Round by round: fitting an antibody Fv to a basic patch on a phage protein

The target is a DUF4911 domain-containing protein from an unclassified member of the Caudoviricetes, the tailed bacteriophages. "DUF" marks a domain of unknown function, and the sequence used here may be only one domain of the full protein.

Target sequence: MLEFKIKCVRGRRMYKLFSFLREVLYGRGVISSTVIDWELGEITLSIFAPGEEETLTEEIKQYCEQHSSLTFLS

The binder is an antibody Fv, a heavy-chain variable domain paired with a light-chain one. Residues are numbered sequentially along each chain, not by an antibody scheme.

Starting design: VH: QVQLQESGAEVMKPGASVKISCKATGYTSNSYDMEWVKQRPGHGLEWIGEIQFLFGTAYYNEKFKGKATFTADTSSNTAYMQLSSLTSEDSAVYYCARDNDIHTYWGQGTTLTVSS VL: DIELTQSPATLSVTPGDSVSLSCRASQSVDKTFHWYQQKSHESPRLLIKYVNERASGIPSRFSGSGSGTDFTLSINSVETEDFGMYFCQQDYEYATTFGGGTKLEIK

Here is the predicted structure of the unmutated complex.
Amino acid sequence: MLEFKIKCVRGRRMYKLFSFLREVLYGRGVISSTVIDWELGEITLSIFAPGEEETLTEEIKQYCEQHSSLTFLS
Amino acid sequence: QVQLQESGAEVMKPGASVKISCKATGYTSNSYDMEWVKQRPGHGLEWIGEIQFLFGTAYYNEKFKGKATFTADTSSNTAYMQLSSLTSEDSAVYYCARDNDIHTYWGQGTTLTVSS
Amino acid sequence: DIELTQSPATLSVTPGDSVSLSCRASQSVDKTFHWYQQKSHESPRLLIKYVNERASGIPSRFSGSGSGTDFTLSINSVETEDFGMYFCQQDYEYATTFGGGTKLEIK
């Protein structure tokens, strides 16, 4: 079980981040849950993905690095 | 650097369809969104929607559902917007804009004229 | 949708004047609010992001202020290259919207 936390600027960007996470996870058939704190601008992602952890972590980190509104918190 | 090149101006009849392209160059990642914006004189700028380039997933402003359709070709870094059932209200300049965080990069605009 | 109302619609000034452009949102957009410049026959250009952060390459004579529903773009000592259209944008709702624009023109 992996858990990630992402800080995001409040507003539209949170919706776009959620959309990206849904696409990257469902495309792989990963079991996951997403908890969104709209007031804090934080998204906590819990993933059950044995053998895929490194790939998923890197893909999500890369997405966050391309968006200055996002900060990957591990 | 990153450049967005749109297809050329179009003159169309009412009821027709048109497909506008937007090719991105100077960019090394497919994990960005392409946004589409309409500009008419006196109406300012209107967000049409976006397509996630990597997944081909499109999201539309409710006002443009059924009017606009987005597709993307990741191999050519080109996004497309099709406008259907054209009317004079569709006459406008159409921009693509790259959403890396905020609309930093814009295409040159495609002028569409729908003559009644 | 969040409506953005820009005022004035047109502002006629002489180079060297200082001006302020107003944008009011129909509801709070927090600080997710941006300004664009569009010169004649050009695409929009990002000018100010997140209320008061100048985009790369934007001169210091441009500044932004405000929060919630009332926002201001200030241009200190207008230059001849500054004439054109200015648009505000809210980036708070998923359905992002723009103001109707303010035209800055030479008097």

The site is built from two helical stretches and the loops beside them. One side is strongly basic, with target residues R10, R12, R13 and K16 close together. Further along the same stretch come S19, F20, E23 and V24, a mixed patch with some greasy surface. The other side offers Q62, Y63 and Q66, followed by the loop residues H67, S68 and S69.

The starting design spreads both chains over this surface. Heavy-chain D33, E35, E50 and D99 form salt bridges with the basic residues, as do light-chain D30 and D91. Heavy-chain F55 lies against E23 and V24, while heavy-chain S29 and S31 hydrogen-bond to Q66. Light-chain Y92, Y94 and T96 cover the stretch from G11 to Y15.

Every structure and every outcome below is computed by a prediction model; nothing has been measured in an assay. Each round tests one or two mutations on the template, the best design so far.

Round 1. The mutation is light-chain V51->A, in CDR-L2. Predicted binding is improved, and the mutant becomes the template. Neither valine nor alanine makes a steady contact with the target, so any benefit has to be indirect. In the new model, the side chain of light-chain T32 hydrogen-bonds to the backbone of target R10, and light-chain Y92 now rests against R10 as well. The contacts do not show how a smaller residue at 51 would bring this about.

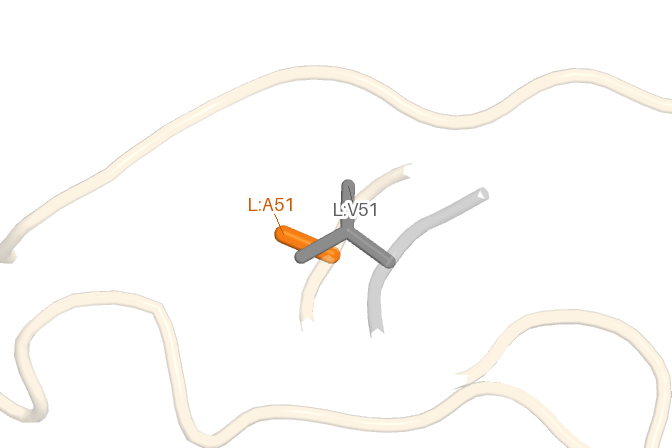
Light-chain V51->A, with the old side chain in gray and the new one in orange; no target residue is close enough to be drawn. Throughout, dashed lines are the polar contacts of just the one model drawn; the text counts only contacts that most of the models share.

Round 2. Light-chain T32->D, in CDR-L1, is predicted to bind much worse, so the template stays. Threonine's side chain hydrogen-bonds to the backbone of target R10; aspartate only grazes V9 and R10. Contacts are also lost at a distance, including heavy-chain F55 against F20 and heavy-chain W47 against R12. An acid near an arginine might look attractive on charge alone, yet no salt bridge to R10 forms in the model. The lost hydrogen bond is a plausible part of the cost, though probably not all of it.

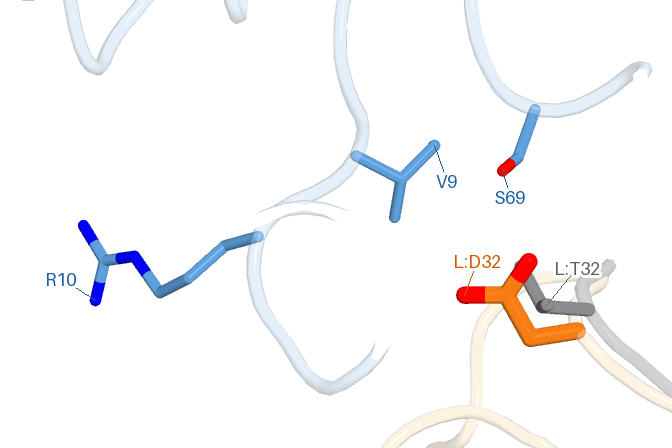
Light-chain T32->D near target residues V9, R10 and S69, with the old binder laid onto the new pose.

Round 3. Heavy-chain Q52->D, in CDR-H2, is paired with light-chain T32->D. The pair is computed to be highly unfavorable, and the template is kept. Before the change, heavy-chain Q52 sits loosely near S19, F20 and E23, while light-chain T32 holds the backbone of R10. Afterwards the model cannot place either aspartate with confidence, so there are no new contacts to interpret. At position 52, a negative charge near target E23 may be repelled, but the pairing hides how much each mutation contributes.

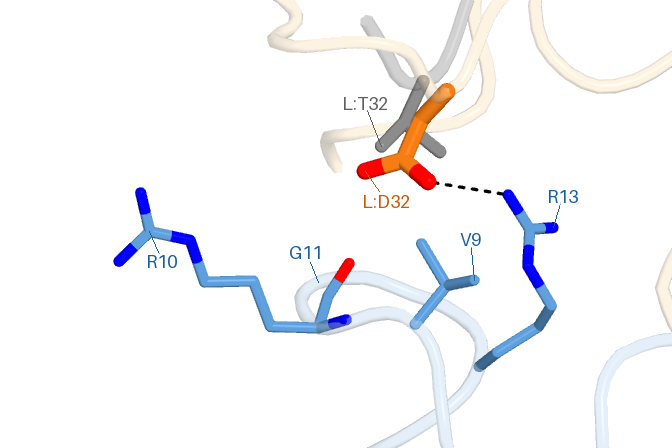
Light-chain T32->D near target residues V9, R10, G11 and R13.

Round 4. Two CDR-H2 mutations arrive together, heavy-chain F55->Y and heavy-chain T57->F. Predicted affinity falls, and the template does not change. Tyrosine at 55 stays against F20 and V24 and gains a hydrogen bond to target E59, but it leaves E23. Phenylalanine at 57 rests against E23, where threonine had hydrogen-bonded to it. Swapping a polar partner for a greasy one beside a charged glutamate is a likely weakness, although this round cannot separate the two mutations.

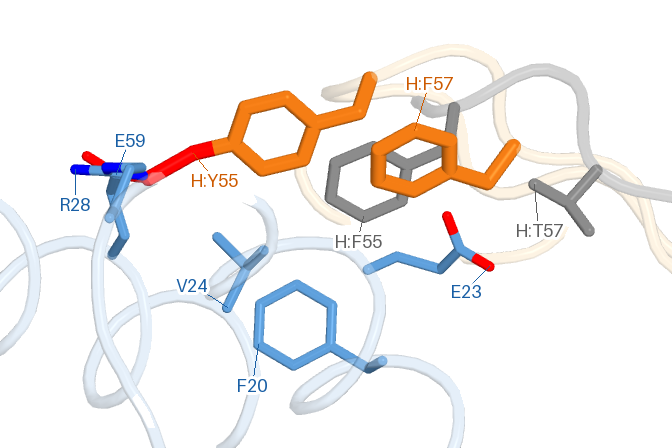
Heavy-chain F55->Y and T57->F near target residues F20, E23, V24, R28 and E59.

Round 5. Light-chain Y94->R, in CDR-L3, is predicted to bind better and is carried forward as the template. This is a surprise on charge, since the new arginine sits close to target R12, which is also positive. It keeps the backbone hydrogen bond to R12 and still lies against Y15, though it gives up K16. Elsewhere, heavy-chain E50 gains a salt bridge with R12, and heavy-chain S31 now touches Y63 and makes a backbone hydrogen bond to H67. Those gains may outweigh the like charges, but the contacts do not prove it.

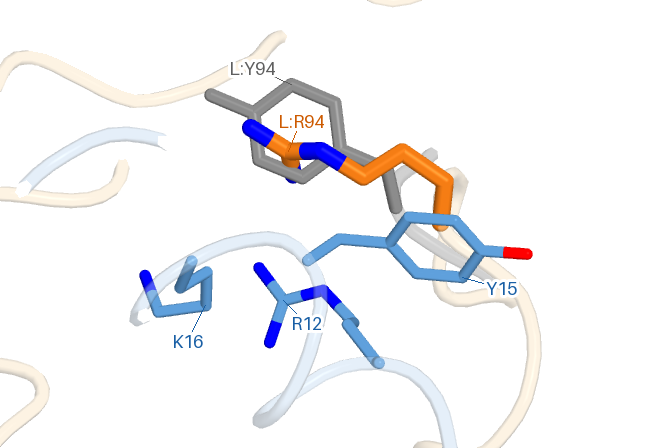
Light-chain Y94->R near target residues R12, Y15 and K16.

Round 6. Heavy-chain S31->N, in CDR-H1, is combined with light-chain T32->D. The modelled interface deteriorates, and the template stands. Asparagine at 31 reproduces what serine does, lying against Y63 with a backbone hydrogen bond to H67. Aspartate at light-chain 32 again drops the hydrogen bond to the backbone of R10 and only brushes V9 and R10. The visible loss therefore lies mostly on the light-chain side, which suggests, without proving, that T32->D is the costlier half.

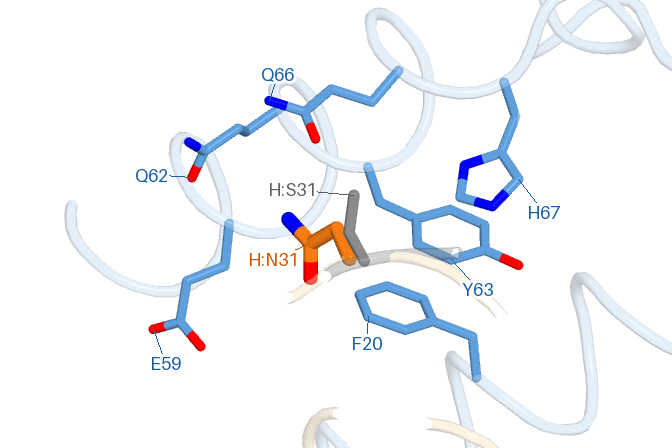
Heavy-chain S31->N near target residues F20, E59, Q62, Y63, Q66 and H67.

Round 7. Heavy-chain Y27->T, in CDR-H1, comes with heavy-chain F55->K, in CDR-H2. Together they are predicted to bind worse, and the template remains. Tyrosine 27 has only a glancing contact with Q66, and threonine has none. At 55, phenylalanine covers F20, E23 and V24, whereas lysine touches only E23. A charged side chain is a poor match for the greasy surface of F20 and V24, which probably contributes to the loss, but the two mutations were not tested apart.

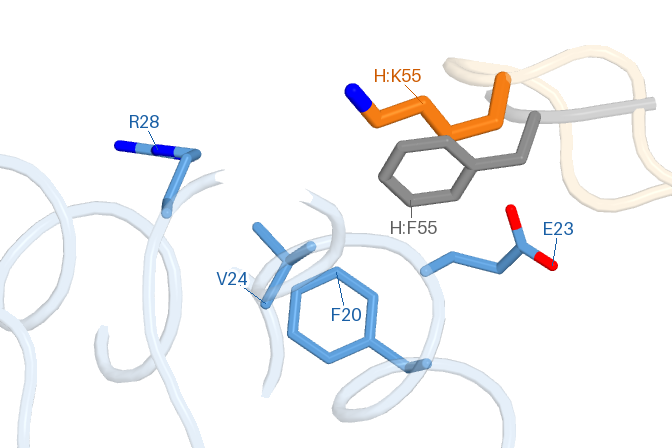
Heavy-chain F55->K near target residues F20, E23, V24 and R28.

Round 8. Heavy-chain F55->Y is now tried alone. Predicted binding is essentially unchanged, so the template is not replaced. The tyrosine still lies against F20 and E23 but loses V24. Heavy-chain Q52 gains a hydrogen bond to S19, while heavy-chain S31 loses Y63 and light-chain D30 loses its salt bridge with R10. An aromatic ring seems to be enough at this position, with or without the hydroxyl. The result also hints that T57->F did more of the harm in round 4, though that round used an earlier template.

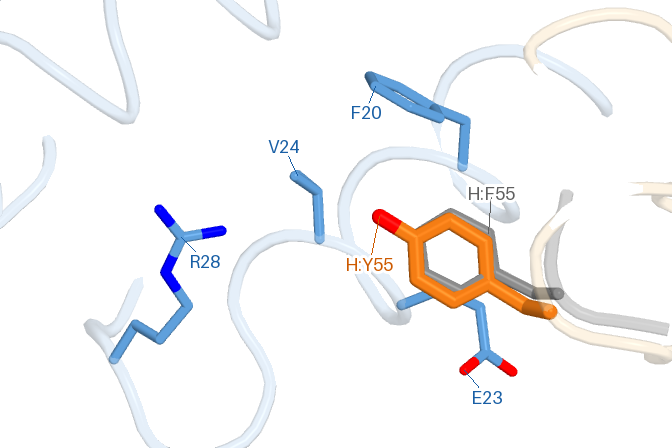
Heavy-chain F55->Y near target residues F20, E23, V24 and R28.

Round 9. Light-chain Y92->H, in CDR-L3, makes predicted binding much worse, and the template is kept. Tyrosine lies against R10 and G11 and shares a backbone-to-backbone hydrogen bond with R12. Histidine keeps only that last bond. The hydrogen bonds from light-chain T32 to R10 and from heavy-chain S31 to H67 disappear too. Losing the contact with R10 and G11 is the obvious suspect, but the size of the drop is not fully explained.

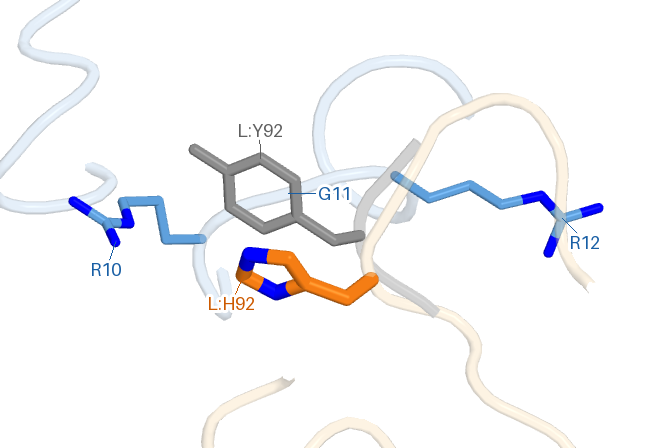
Light-chain Y92->H near target residues R10, G11 and R12.

Round 10. Heavy-chain S31->L, in CDR-H1, is joined by light-chain Y92->N, in CDR-L3. The modelled interface improves, and this pair becomes the template. Leucine widens the contact from Y63 alone to Q62, Y63 and Q66, and the backbone hydrogen bond to H67 is kept. Asparagine at 92, like histidine before it, retains only the backbone pairing with R12. A larger greasy side chain against Y63 is a reasonable source of the gain, perhaps covering a cost at 92, but neither mutation is tested alone here.

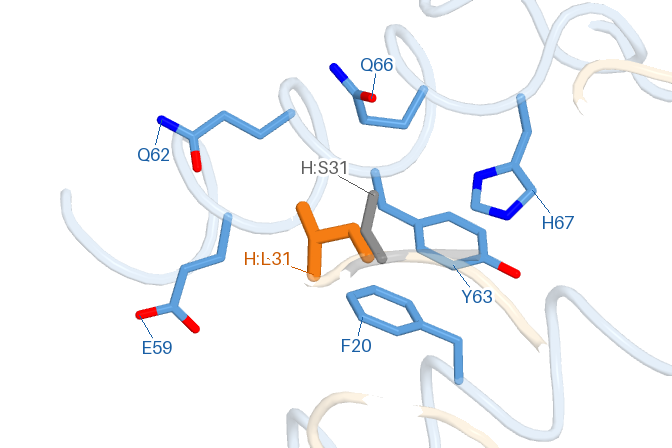
Heavy-chain S31->L near target residues F20, E59, Q62, Y63, Q66 and H67.

Round 11. Heavy-chain S29->M, also in CDR-H1, is computed to be unfavorable, and the template holds. Serine and methionine both rest against Q66, and no other contact changes. The contacts therefore do not explain the result. One possibility is that a long, greasy side chain gains little beside a polar glutamine.

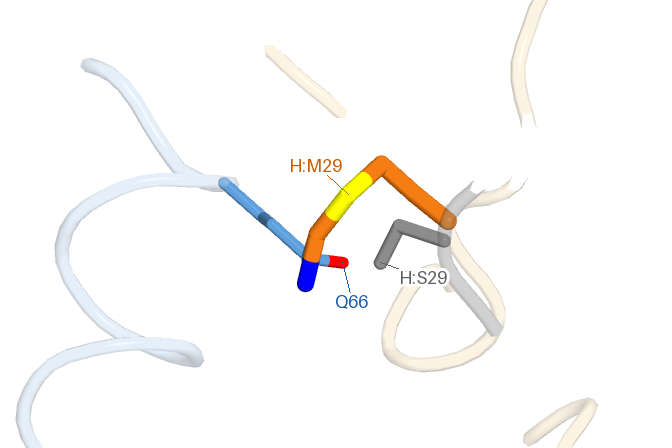
Heavy-chain S29->M near target residue Q66.

Round 12. With light-chain D91->R, in CDR-L3, predicted affinity falls sharply, and the template stays. Aspartate 91 forms salt bridges with R12 and R13, lies against R12 and pairs with its backbone. Once it is replaced by arginine, the model no longer places the residue confidently. Reversing the charge beside two arginines should turn attraction into repulsion, which fits the loss well.

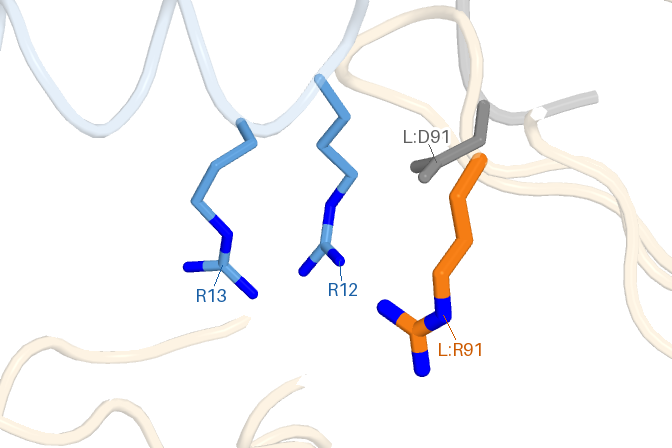
Light-chain D91->R near target residues R12 and R13.

Round 13. Heavy-chain R98->W, at the start of CDR-H3, is predicted to bind much worse, leaving the template as it was. Neither arginine nor tryptophan steadily touches the target, yet the whole pose shifts. Heavy-chain L31 loses Q62 and Y63, and heavy-chain S29 loses Q66, while heavy-chain Y32 moves onto F20 and E23. Position 98 probably matters indirectly, by supporting the binder's own shape, but the contacts cannot confirm this.

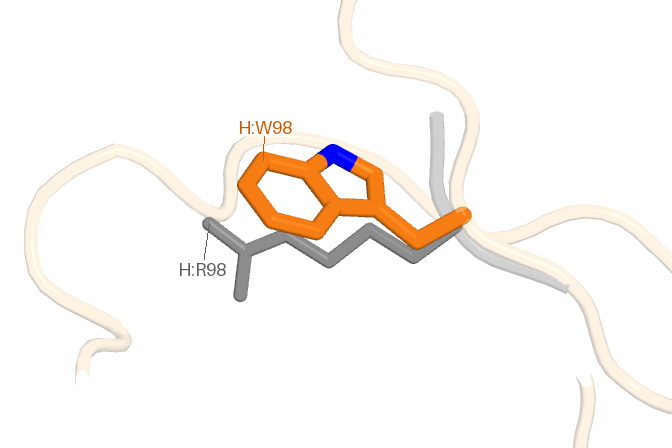
Heavy-chain R98->W, with the old binder laid onto the new pose; no target residue is close enough to be drawn.

Round 14. Light-chain D91->W returns to the CDR-L3 aspartate. Predicted binding is greatly reduced, and the template is retained. Tryptophan lies broadly against R12, R13 and K16, but both salt bridges and the backbone pairing with R12 are gone. The pose shifts, and heavy-chain E35 loses its salt bridge with R12. More surface contact does not seem to replace a negative charge among so many positive ones.

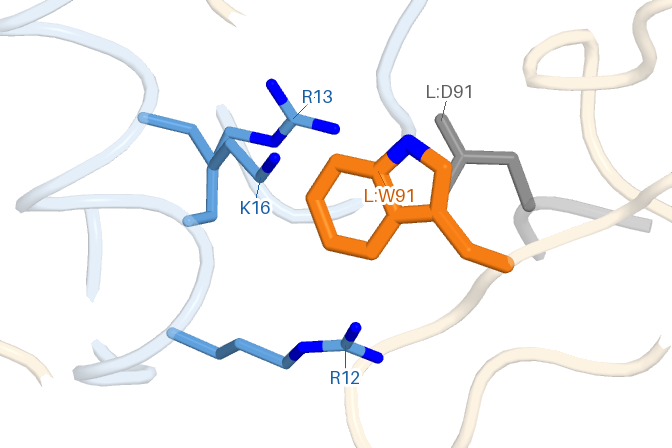
Light-chain D91->W near target residues R12, R13 and K16, with the old binder laid onto the new pose.

Round 15. Heavy-chain D33->Y, in CDR-H1, is paired with heavy-chain D101->T, in CDR-H3. The pair is computed to be strongly unfavorable, and the template remains. Aspartate 33 forms a salt bridge with K16; tyrosine merely lies against it. Aspartate 101 hydrogen-bonds to S68, while threonine only skims H67. The pose shifts as well, costing heavy-chain L31 its contacts with Q62 and Y63. Removing two acids from a basic site is a likely cause, but their shares cannot be divided.

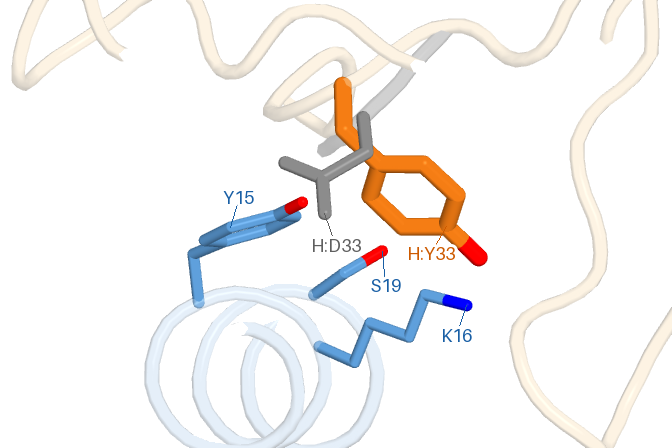
Heavy-chain D33->Y near target residues Y15, K16 and S19, with the old binder laid onto the new pose.

Round 16. Light-chain T96->G, in CDR-L3, sends predicted affinity down by a large margin, so the template is unchanged. Threonine's contact with R12 vanishes, since glycine has no side chain to offer. The pose moves, and heavy-chain S29 and L31 lose their places near Q62, Y63 and Q66. Glycine may also loosen the loop, which would fit so large an effect from so small a residue.

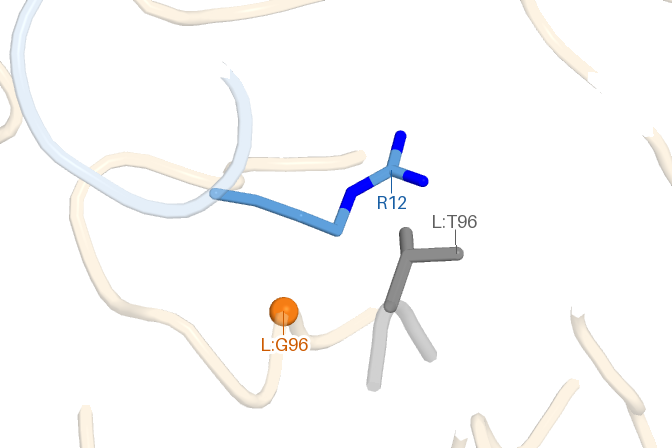
Light-chain T96->G near target residue R12.

Round 17. Heavy-chain E50->W, in CDR-H2, is tested with heavy-chain D99->Q, in CDR-H3. Together they are predicted to bind much worse, and the template is not replaced. Glutamate 50 bridges R12 and K16, and aspartate 99 bridges R13 and K16. Tryptophan instead lies against K16 and S19, and glutamine just reaches R12 and R13. Losing two negative charges at once probably weakens the hold on the basic patch, though the split between them is unknown.

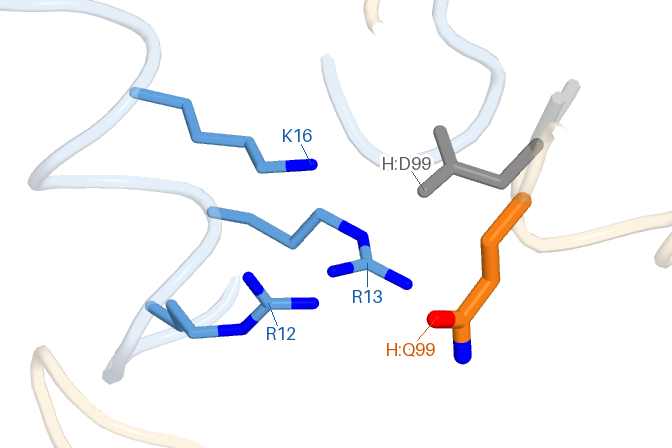
Heavy-chain D99->Q near target residues R12, R13 and K16.

The best design overall is the template set in round 10. It carries light-chain V51->A, Y94->R and Y92->N together with heavy-chain S31->L, and it is predicted to bind far better than the starting design.

Final design: VH: QVQLQESGAEVMKPGASVKISCKATGYTSNLYDMEWVKQRPGHGLEWIGEIQFLFGTAYYNEKFKGKATFTADTSSNTAYMQLSSLTSEDSAVYYCARDNDIHTYWGQGTTLTVSS VL: DIELTQSPATLSVTPGDSVSLSCRASQSVDKTFHWYQQKSHESPRLLIKYANERASGIPSRFSGSGSGTDFTLSINSVETEDFGMYFCQQDNERATTFGGGTKLEIK

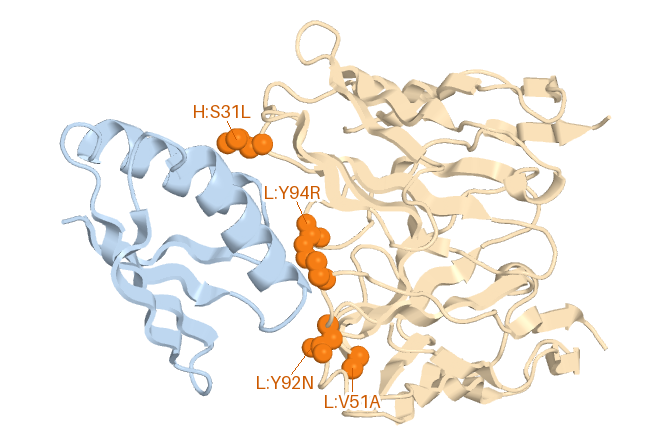
The whole final complex, with the target in pale blue, the binder in pale orange, and the side chains that differ from the start as orange spheres.

What this target wants from a binder, according to the predictions, is first of all negative charge facing R12, R13 and K16. Light-chain D91 has the clearest support: replacing it alone with either arginine or tryptophan is predicted to cost a great deal. Heavy-chain D33, E50 and D99 appear to do similar work, but each was changed only alongside another residue. Heavy-chain E35 shares the same role in the model and was never tested.

Acid is not welcome everywhere, however. At light-chain 32, aspartate appears in three unfavorable designs, once as the only mutation, and the predictions favor keeping threonine. Nor is positive charge always harmful, since arginine at light-chain 94 is favored despite its closeness to R12.

Near F20 and V24, heavy-chain 55 suits an aromatic residue. Phenylalanine and tyrosine look interchangeable there, while lysine did poorly in a pair. Threonine at 57, which hydrogen-bonds to E23, is probably better left alone. Near Y63, leucine at heavy-chain 31 looks promising, though it was tested only with asparagine at light-chain 92. That asparagine is tolerated in this pairing, whereas histidine at 92 was strongly disfavored on the earlier template. Greasy bulk is not a general answer on this side, as methionine at heavy-chain 29 shows.

Finally, some residues matter beyond their own contacts. The predictions favor keeping a side chain at light-chain 96 and arginine at heavy-chain 98, because changing either one shifts the modelled pose. Alanine at light-chain 51 helps without touching the target at all, a reminder that contacts alone do not explain every result.